# Recognition of DsbE by a nanobody

The target was the bacterial thiol:disulfide interchange protein DsbE.

Target sequence: MLTQGKPVLLSVWATWCPACRAEHQYLNRLAAQGIRIVGLNYKDDRAKAIAWLRELGNPYALSLSDGDGMLGLDLGVYGAPETFLIDGKGIIRYRHAGDLNDRVWESEIRPLWDKYSKEAGQ

Starting nanobody, numbered sequentially along the chain: EVQLVESGGGLVQPGGSLTLSCAASGFTVSDRPMAWYRQAPGKKRELVAGINTGGETGYMDSVKGRFTISRDNAKNSVYLQMNSLRAEDTAVYYCAAREPERVFSHYWGQGTLVTVSS

Modelled complex:
Amino acid sequence: MLTQGKPVLLSVWATWCPACRAEHQYLNRLAAQGIRIVGLNYKDDRAKAIAWLRELGNPYALSLSDGDGMLGLDLGVYGAPETFLIDGKGIIRYRHAGDLNDRVWESEIRPLWDKYSKEAGQ
Amino acid sequence: EVQLVESGGGLVQPGGSLTLSCAASGFTVSDRPMAWYRQAPGKKRELVAGINTGGETGYMDSVKGRFTISRDNAKNSVYLQMNSLRAEDTAVYYCAAREPERVFSHYWGQGTLVTVSS
């Protein structure tokens, strides 16, 4: 369901989170490049989250509301932002706590993204 | 083989207390998120309480302040202390362990019935 046979980034975010605002433009750029991003709106107000996405752009192919934080708890999330690389089989391959930026993407995530994108095509 | 065995369910009066236990085998309970779910007749299974590998806990709103999830690593067990029980807490309670590698995928116990009735 979440992956549909291909890798995704699961982005844990919230409107109360300053680092989430700082990374948002970067997420928009990745989404524009075709990177599929699923948002988990962690312990947040749904109306504020909708307004945020209208104001700053919506990088998410799918947005999950997690107002009570129980989905985040299942993932072992300690706060926002966090980014998970999930492959096409639903397996967590990488986890980054903190804001996503060019260094983290290019050095840590992109090699794995490319690997699991190729595996999904085979 | 992963196994989860729940116990401690039963019949209790409103306002009463029960402690549910979940004995795990085939893995260490501190190595993955653990949770209690419940399912009342005719309703969907719902997440009641969870504890992550770091020991942080979370609860559904209707049980906050009344239920406590805890973990005993020496006994490889997870507990749900249920206080101030209400008729709406009547359900089969299930222990769940997240698969370590798969997002939102769980192993389940067989369940233990809690009935809150006068």
């Amino acid at each position: 369901m979440l992956t549909q046979g291909k890798p995704v980034l699961l982005s844990v975010w919230a409107t109360w989170c300053p680092a989430c605002r700082a990374e948002h433009q970067y997420l928009n750029r990745l989404a524009a490049q075709g990177i599929r991003i699923v948002g988990l709106n962690y312990k947040d107000d749904r109306a504020k989250a909708i307004a945020w996405l209208r104001e700053l752009g919506n990088p998410y192919a799918l947005s999950l509301s997690d107002g009570d934080g129980m989905l985040g708890l299942d993932l072992g999330v300690y706060g926002a932002p966090e980014t998970f690389l999930i492959d096409g089989k639903g397996i967590i391959r990488y986890r980054h706590a903190g804001d996503l930026n060019d260094r983290v993407w290019e050095s840590e995530i992109r090699p794995l993204w490319d690997k699991y994108s190729k595996e999904a095509g085979q | 083989e992963v196994q989860l065995v729940e116990s401690g369910g039963g019949l209790v009066q409103p306002g009463g207390s029960l402690t549910l236990s979940c004995a795990a085998s085939g893995f260490t309970v501190s190595d993955r998120p653990m949770a209690w779910y419940r399912q009342a007749p005719g309703k969907k299974r719902e997440l009641v309480a969870g504890i992550n590998t770091g020991g942080e806990t979370g609860y559904m709103d209707s049980v906050k302040g009344r239920f406590t999830i805890s973990r005993d690593n020496a006994k490889n067990s997870v507990y749900l202390q249920m206080n101030s029980l209400r008729a709406e807490d009547t359900a089969v309670y299930y222990c769940a362990a997240r698969e370590p590698e798969r997002v939102f995928s769980h192993y389940w116990g067989q369940g233990t019935l809690v009935t809150v009735s006068s």

All structures and binding outcomes described here were computed, with no affinity measurements behind them.

## Step 1: E56R

The first mutation reversed the charge of E56, a binder CDR2 residue that lay against target Y78. Predicted binding was essentially unchanged, and the starting design remained the incumbent, the best design so far. The arginine kept the Y78 contact and hydrogen-bonded to target Y42 and the backbone of V77 and Y78. It also approached target K43, whose like charge may have offset those gains.

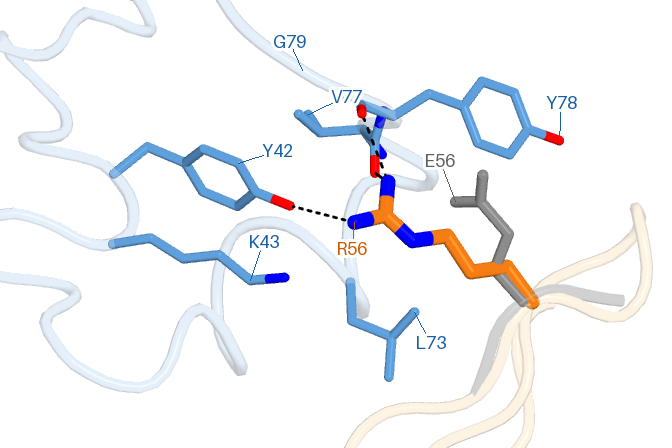
E56R near target Y42, K43, V77 and Y78, with the old side chain gray, the new one orange and target residues blue. Here and below, any dashes link polar atoms that lie close in one sampled model; the text follows the consensus of the predictions, so the two can differ.

## Step 2: T57S

Binder T57, also in CDR2, only grazed target L73. The serine variant scored level with the incumbent and was not retained. Its contact with L73 was equally faint, suggesting that the missing methyl group had contributed little.

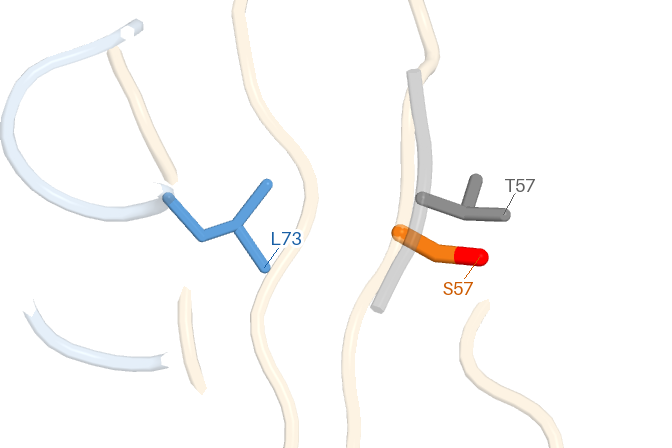
T57S beside target L73.

## Step 3: N52S/G58K/E101Q

In CDR2, binder N52 rested on target L73, and G58 brushed target M70 and L73. In CDR3, E101 shared a backbone hydrogen bond with target I92. The triple mutation reduced predicted binding and was dropped. No reliable bound arrangement emerged, so contacts could not explain the loss.

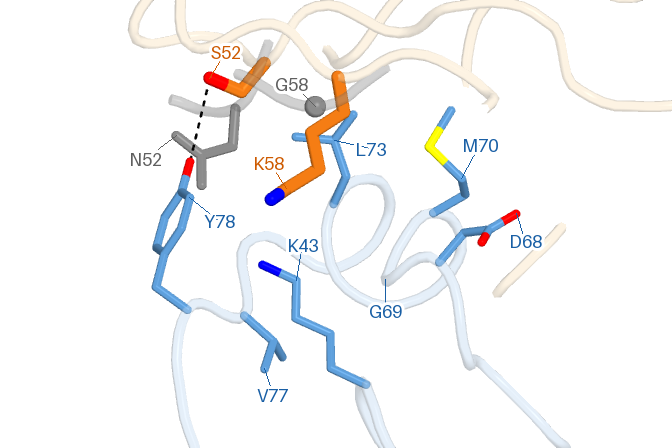
G58K and N52S near target D68, M70, L73 and Y78.

## Step 4: P33R/E56R/H106Y

Binder P33 in CDR1 lay just within reach of target L73 and D74, E56 touched target Y78, and H106 in CDR3 hydrogen-bonded to D74. The variant scored below the incumbent, and its placement was uncertain. E56R had been neutral alone, which cast suspicion on the other mutations or on the combination.

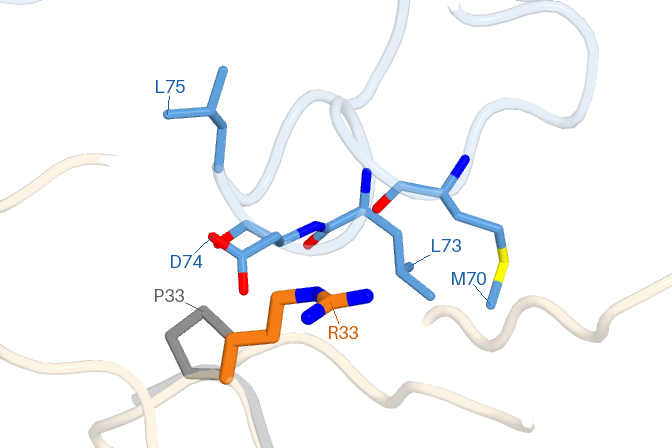
P33R overlaid on the earlier design's pose, near target M70, L73, D74 and L75.

## Step 5: R98E

Binder R98 in CDR3 leaned against target D74 and hydrogen-bonded to its backbone. Predicted affinity was lower with glutamate, and the incumbent stood. Although no dependable complex was obtained, the chemistry suggested a cause: a hydrogen-bond donor had been replaced by a negative charge beside an aspartate.

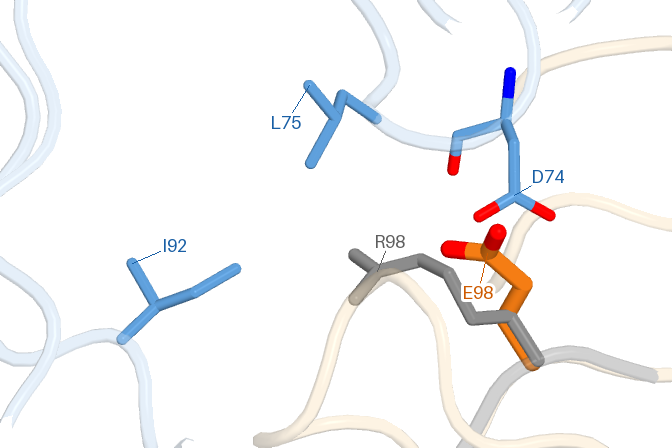
R98E overlaid on the earlier design's pose, near target D74, L75 and I92.

## Step 6: G58W

Binder G58, in marginal contact with target M70 and L73, was exchanged for tryptophan. The mutation was expected to hurt binding and was discarded. The variant could not be positioned with confidence. The indole may have been too large for the site, or the backbone may have needed the flexibility of glycine.

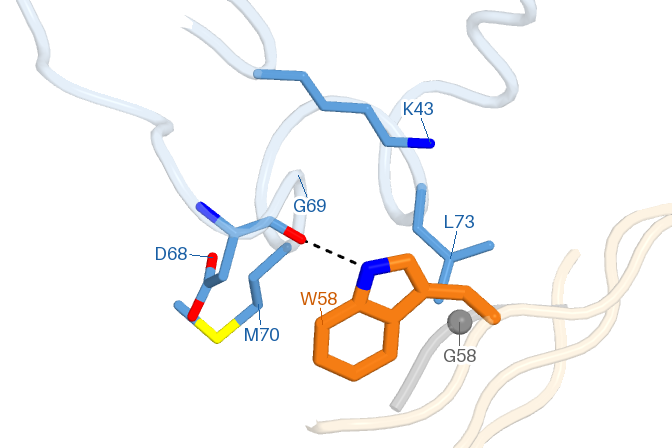
G58W near target D68, G69, M70 and L73.

## Step 7: G50I

Another CDR2 glycine, binder G50, likewise scarcely reached target M70 and L73. With isoleucine, predicted binding was greatly improved, and the variant became the incumbent.

I50 packed against target M70, L73 and D74, all on a helix. Its branched hydrocarbon probably filled a gap left by glycine and buried the nonpolar surfaces of the methionine and leucine. Elsewhere, binder R102 gained contact with target I91 and binder F104 with target L2. The improvement came even though binder E56 left target Y78 and binder D61 approached the like charge of target D68.

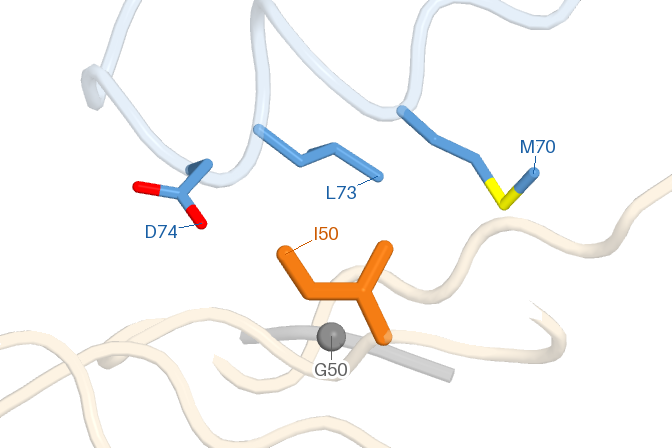
G50I beside target M70, L73 and D74.

## Step 8: P33F/I50G/H106Y

In the new incumbent, binder P33 pressed on target D74, I50 spanned target M70, L73 and D74, and H106 hydrogen-bonded to D74. Mutating all three left predicted affinity about the same, so the incumbent was kept.

Glycine gave up most of the packing at position 50, while F33 covered target L73 and D74 and Y106 preserved the hydrogen bond. Binder R98 and E101 lost their hydrogen bonds to the target backbone. The phenyl ring may have stood in for the missing isoleucine, although this step did not isolate its effect.

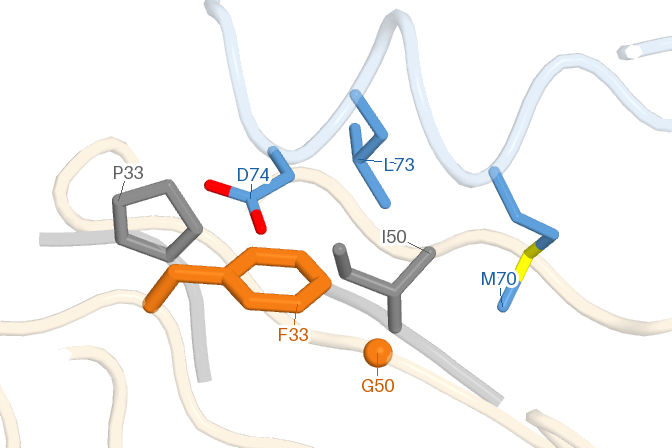
P33F and I50G beside target M70, L73 and D74.

## Step 9: E56M/V103F/H106K

Binder V103 in CDR3 nestled among target L2, I86, G90 and I92, with a backbone hydrogen bond to G90. Binder E56 now touched target L73, and H106 bonded to target D74. The variant scored far below the incumbent and yielded no trustworthy binding geometry. Phenylalanine could have overfilled the valine's niche, but the other mutations could not be excluded as causes.

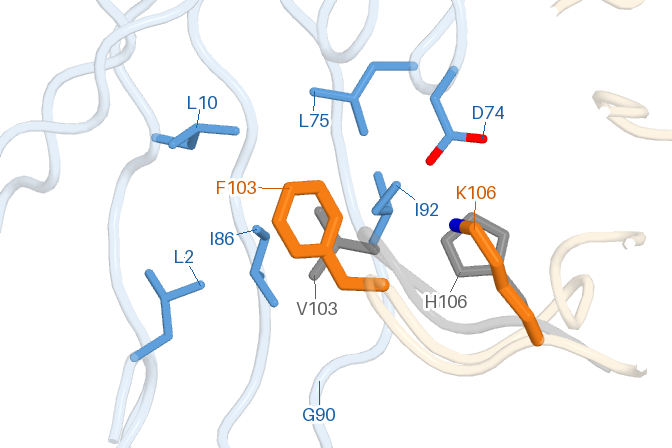
V103F and H106K near target L2, D74, I86, G90 and I92.

## Step 10: R98K/R102Q/V103L

These mutations all fell in CDR3, where R98 engaged target D74, R102 touched target I91 and bonded to the backbone of K89, and V103 filled its nonpolar niche. Predicted affinity was much lower, and none was carried forward.

K98 formed a salt bridge with D74 but lacked arginine's bond to the backbone, and Q102 hardly met the target. L103 kept target I86 and the G90 hydrogen bond and reached L75, but lost L2 and I92. Several small losses of fit may have added up.

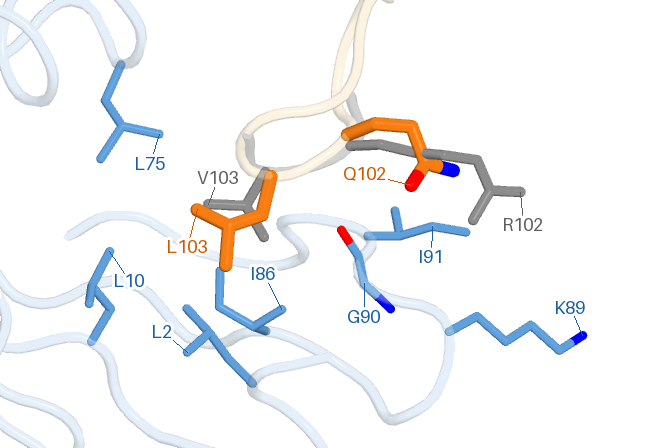
V103L and R102Q near target L75, I86, K89, G90 and I91.

## Step 11: P33F

Binder P33, resting on target D74, was replaced by phenylalanine with I50 still present. Predicted binding was sharply reduced, and proline stayed. No convincing complex was found. The contrast with step 8 suggested that F33 and I50 competed for space over target L73 and D74.

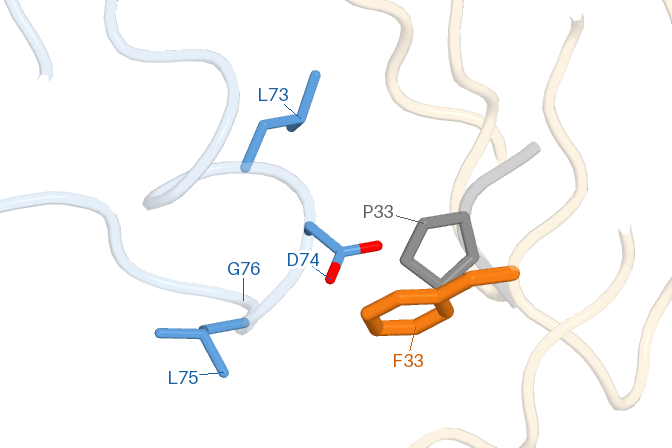
P33F near target L73, D74, L75 and G76.

## Step 12: N52I/Y59D/R98K

In CDR2, binder N52 contacted target L73 and Y59 skimmed target D68 and M70, while R98 in CDR3 held the backbone of target D74. Together the mutations were expected to reduce affinity, and they were set aside.

I52 and D59 made much the same contacts as their predecessors. K98 again traded the backbone hydrogen bond for a salt bridge, and binder P33 lost its packing against D74. That trade, or the new negative charge near target D68, could have been responsible.

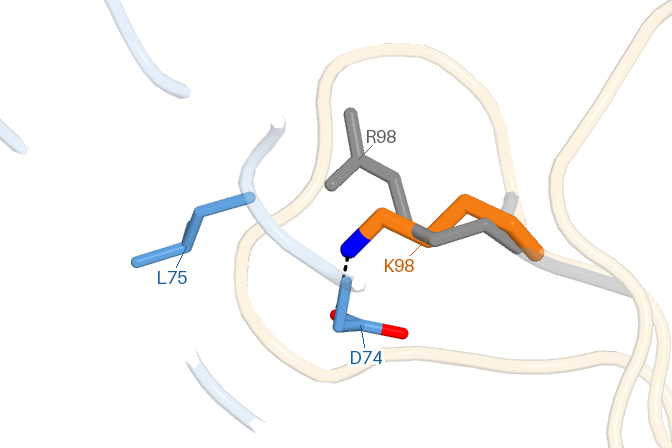
R98K beside target D74 and L75.

## Step 13: E56R

The charge reversal at binder position 56 recurred, this time with the glutamate lying against target L73. The variant scored about even with the incumbent and was not adopted. R56 touched target Y78 instead, and this second neutral result suggested that neither contact mattered much.

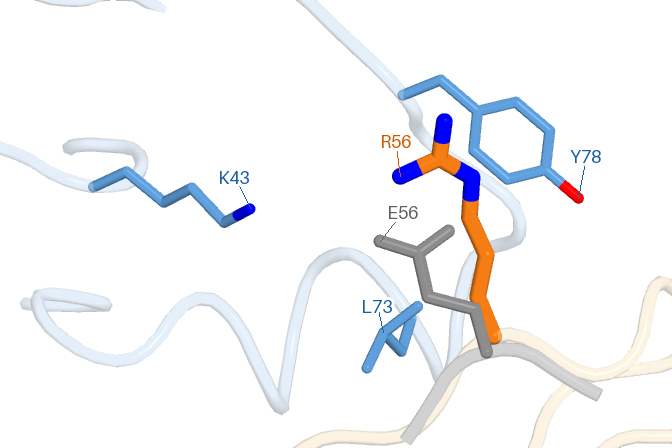
E56R near target K43, L73 and Y78.

## Step 14: E56R/E99I/E101G

Three binder glutamates were replaced: E56 against target L73, E99 in CDR3 with no persistent target contact, and E101 with its backbone bonded to target I92. Predicted affinity was higher, and this variant became the incumbent.

R56 only grazed L73, I99 found no steady partner, and G101 kept the backbone bond, so these contacts did not explain the gain. Removing negative charge may have suited a site containing target D68 and D74, or glycine may have eased the CDR3 conformation. No single mutation could be credited.

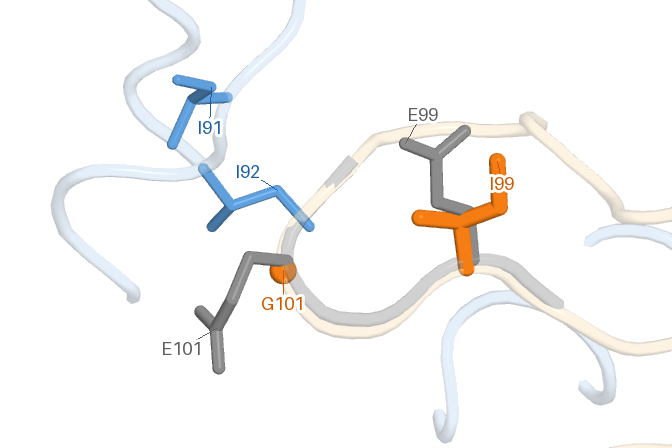
E101G and E99I with target I91 and I92.

## Step 15: G101F/R102M/V103I

Binder G101, R102 and V103 ran along a target loop, hydrogen-bonding to the backbone of I92, K89 and G90, respectively. The more hydrophobic variant scored below the incumbent and was dropped.

F101 and I103 preserved the backbone bonds, and I103 added target L75 to the valine's contacts. M102 lay against target G90 and I91 but lost the bond to K89, while binder R98 lost its packing on target D74. The added nonpolar contact apparently did not make up for these losses.

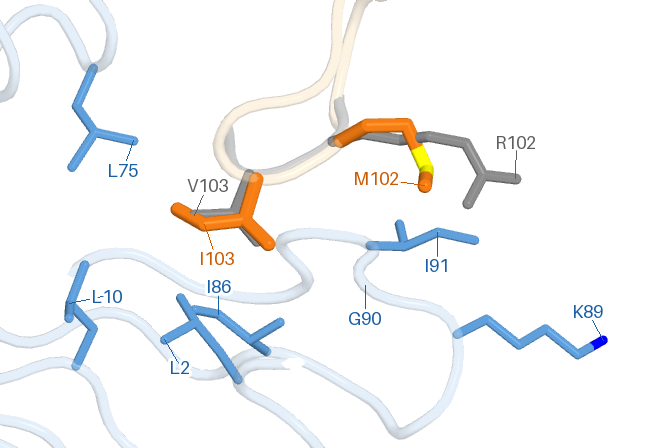
V103I and R102M near target L75, I86, K89, G90 and I91.

## Step 16: P33S/I50G/G101Y

Binder P33 and I50 together covered target M70, L73 and D74, and G101 paired with the backbone of target I92. Predicted binding was greatly reduced by the three mutations, leaving the incumbent in place.

S33 hydrogen-bonded to the D74 backbone and Y101 kept the I92 bond, but G50 scarcely reached the helix. Target D74 also lost a salt bridge with binder R98 and packing from binder F104. Reopening the gap at position 50, with no large residue at 33 to compensate, was a plausible cause.

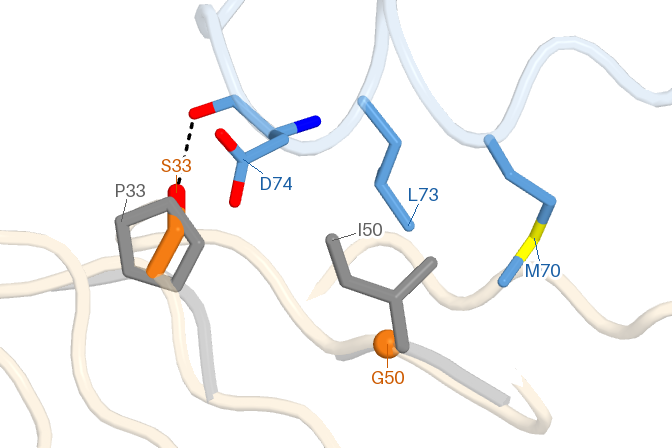
I50G and P33S beside target M70, L73 and D74.

## Step 17: P33F

Phenylalanine again replaced binder P33 over target D74, now in the incumbent from step 14. Predicted affinity was far lower, and the mutation was rejected. The ring contacted target L73, D74 and G76, while binder N52 lost its hold on L73. As in step 11, I50 was present, so crowding may have outweighed the wider contact.

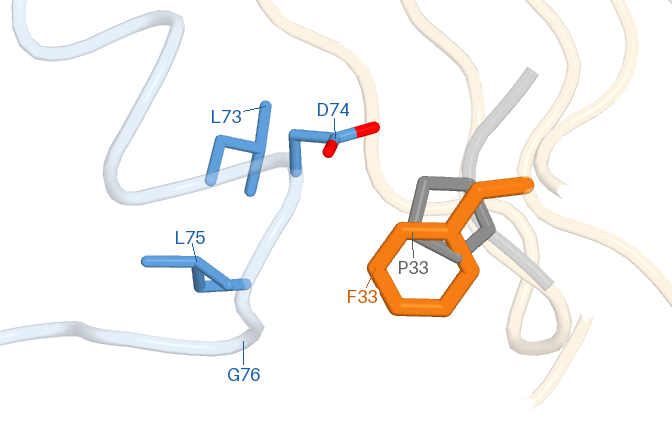
P33F beside target L73, D74, L75 and G76.

## Step 18: P33V/G58N/R102Y

Binder P33 sat on target D74, G58 lay at the edge of target M70 and L73, and R102 engaged target I91 and the K89 backbone. The variant scored far below the incumbent and was discarded.

V33 made only faint contact with D74, whereas N58 gained packing on M70 and a hydrogen bond to the backbone of target D68. Y102 lay on target G90 and I91 without bonding to K89. Losses at positions 33 and 102, or a poor tolerance of side chains at 58, could have accounted for the result.

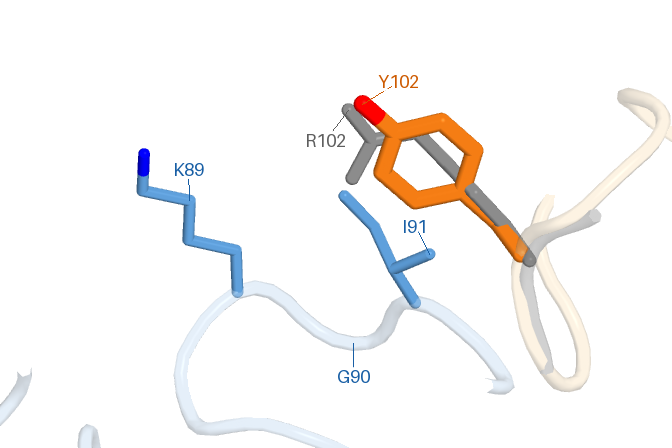
R102Y beside target K89, G90 and I91.

## Step 19: H106Y

Binder H106, hydrogen-bonded to target D74, was changed to tyrosine. Predicted binding was about unchanged, and histidine was retained. Y106 also bonded to D74, though binder N52 lost contact with target L73. Either polar ring appeared able to partner the aspartate.

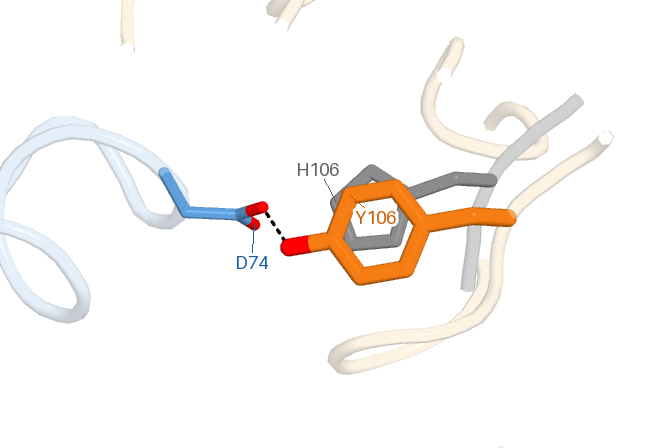
H106Y beside target D74.

## The final design: G50I/E56R/E99I/E101G

The best design was the incumbent from step 14, which also carried G50I from step 7. It scored far above the starting nanobody, and its interface was modelled with confidence.

Final sequence: EVQLVESGGGLVQPGGSLTLSCAASGFTVSDRPMAWYRQAPGKKRELVAIINTGGRTGYMDSVKGRFTISRDNAKNSVYLQMNSLRAEDTAVYYCAARIPGRVFSHYWGQGTLVTVSS

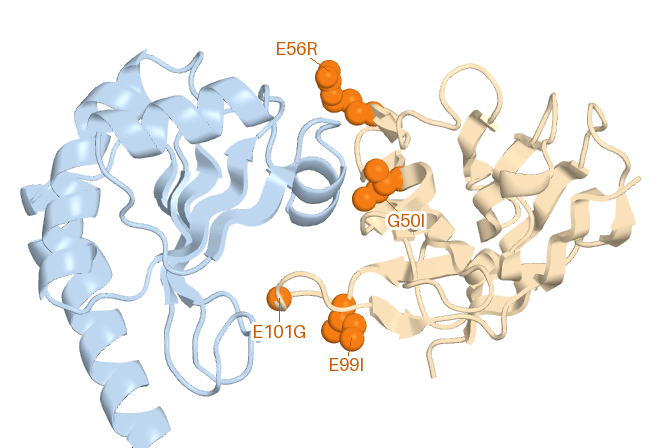
The final complex, with the target pale blue, the binder pale orange and side chains that differ from the start as orange spheres.

## What the predictions favored

Over the target helix bearing M70, L73 and D74, the predictions favored hydrophobic filling without crowding. Isoleucine at binder position 50 gave the only gain traceable to a single mutation, and was flanked by binder P33, framework L47 and N52. Binder F104 lay against target L10, L71, D74 and L75, but was never varied. Target D74 was best served by arginine at binder position 98, which engaged both its charge and its backbone, and by a hydrogen-bonding histidine or tyrosine at 106.

Along the target loop from K89 to I92, the favored binder made backbone hydrogen bonds from positions 101 and 103, with arginine at 102 and a compact valine at 103. These preferences, like the benefit of shedding glutamates, rested on combined mutations. Binder positions 56 and 57 tolerated the single changes tried.

The predictions argued against glutamate at binder position 98, tryptophan at 58, and phenylalanine at 33 alongside I50. Every variant that replaced binder G58, R98, R102 or V103 scored below its incumbent, even when it made new contacts.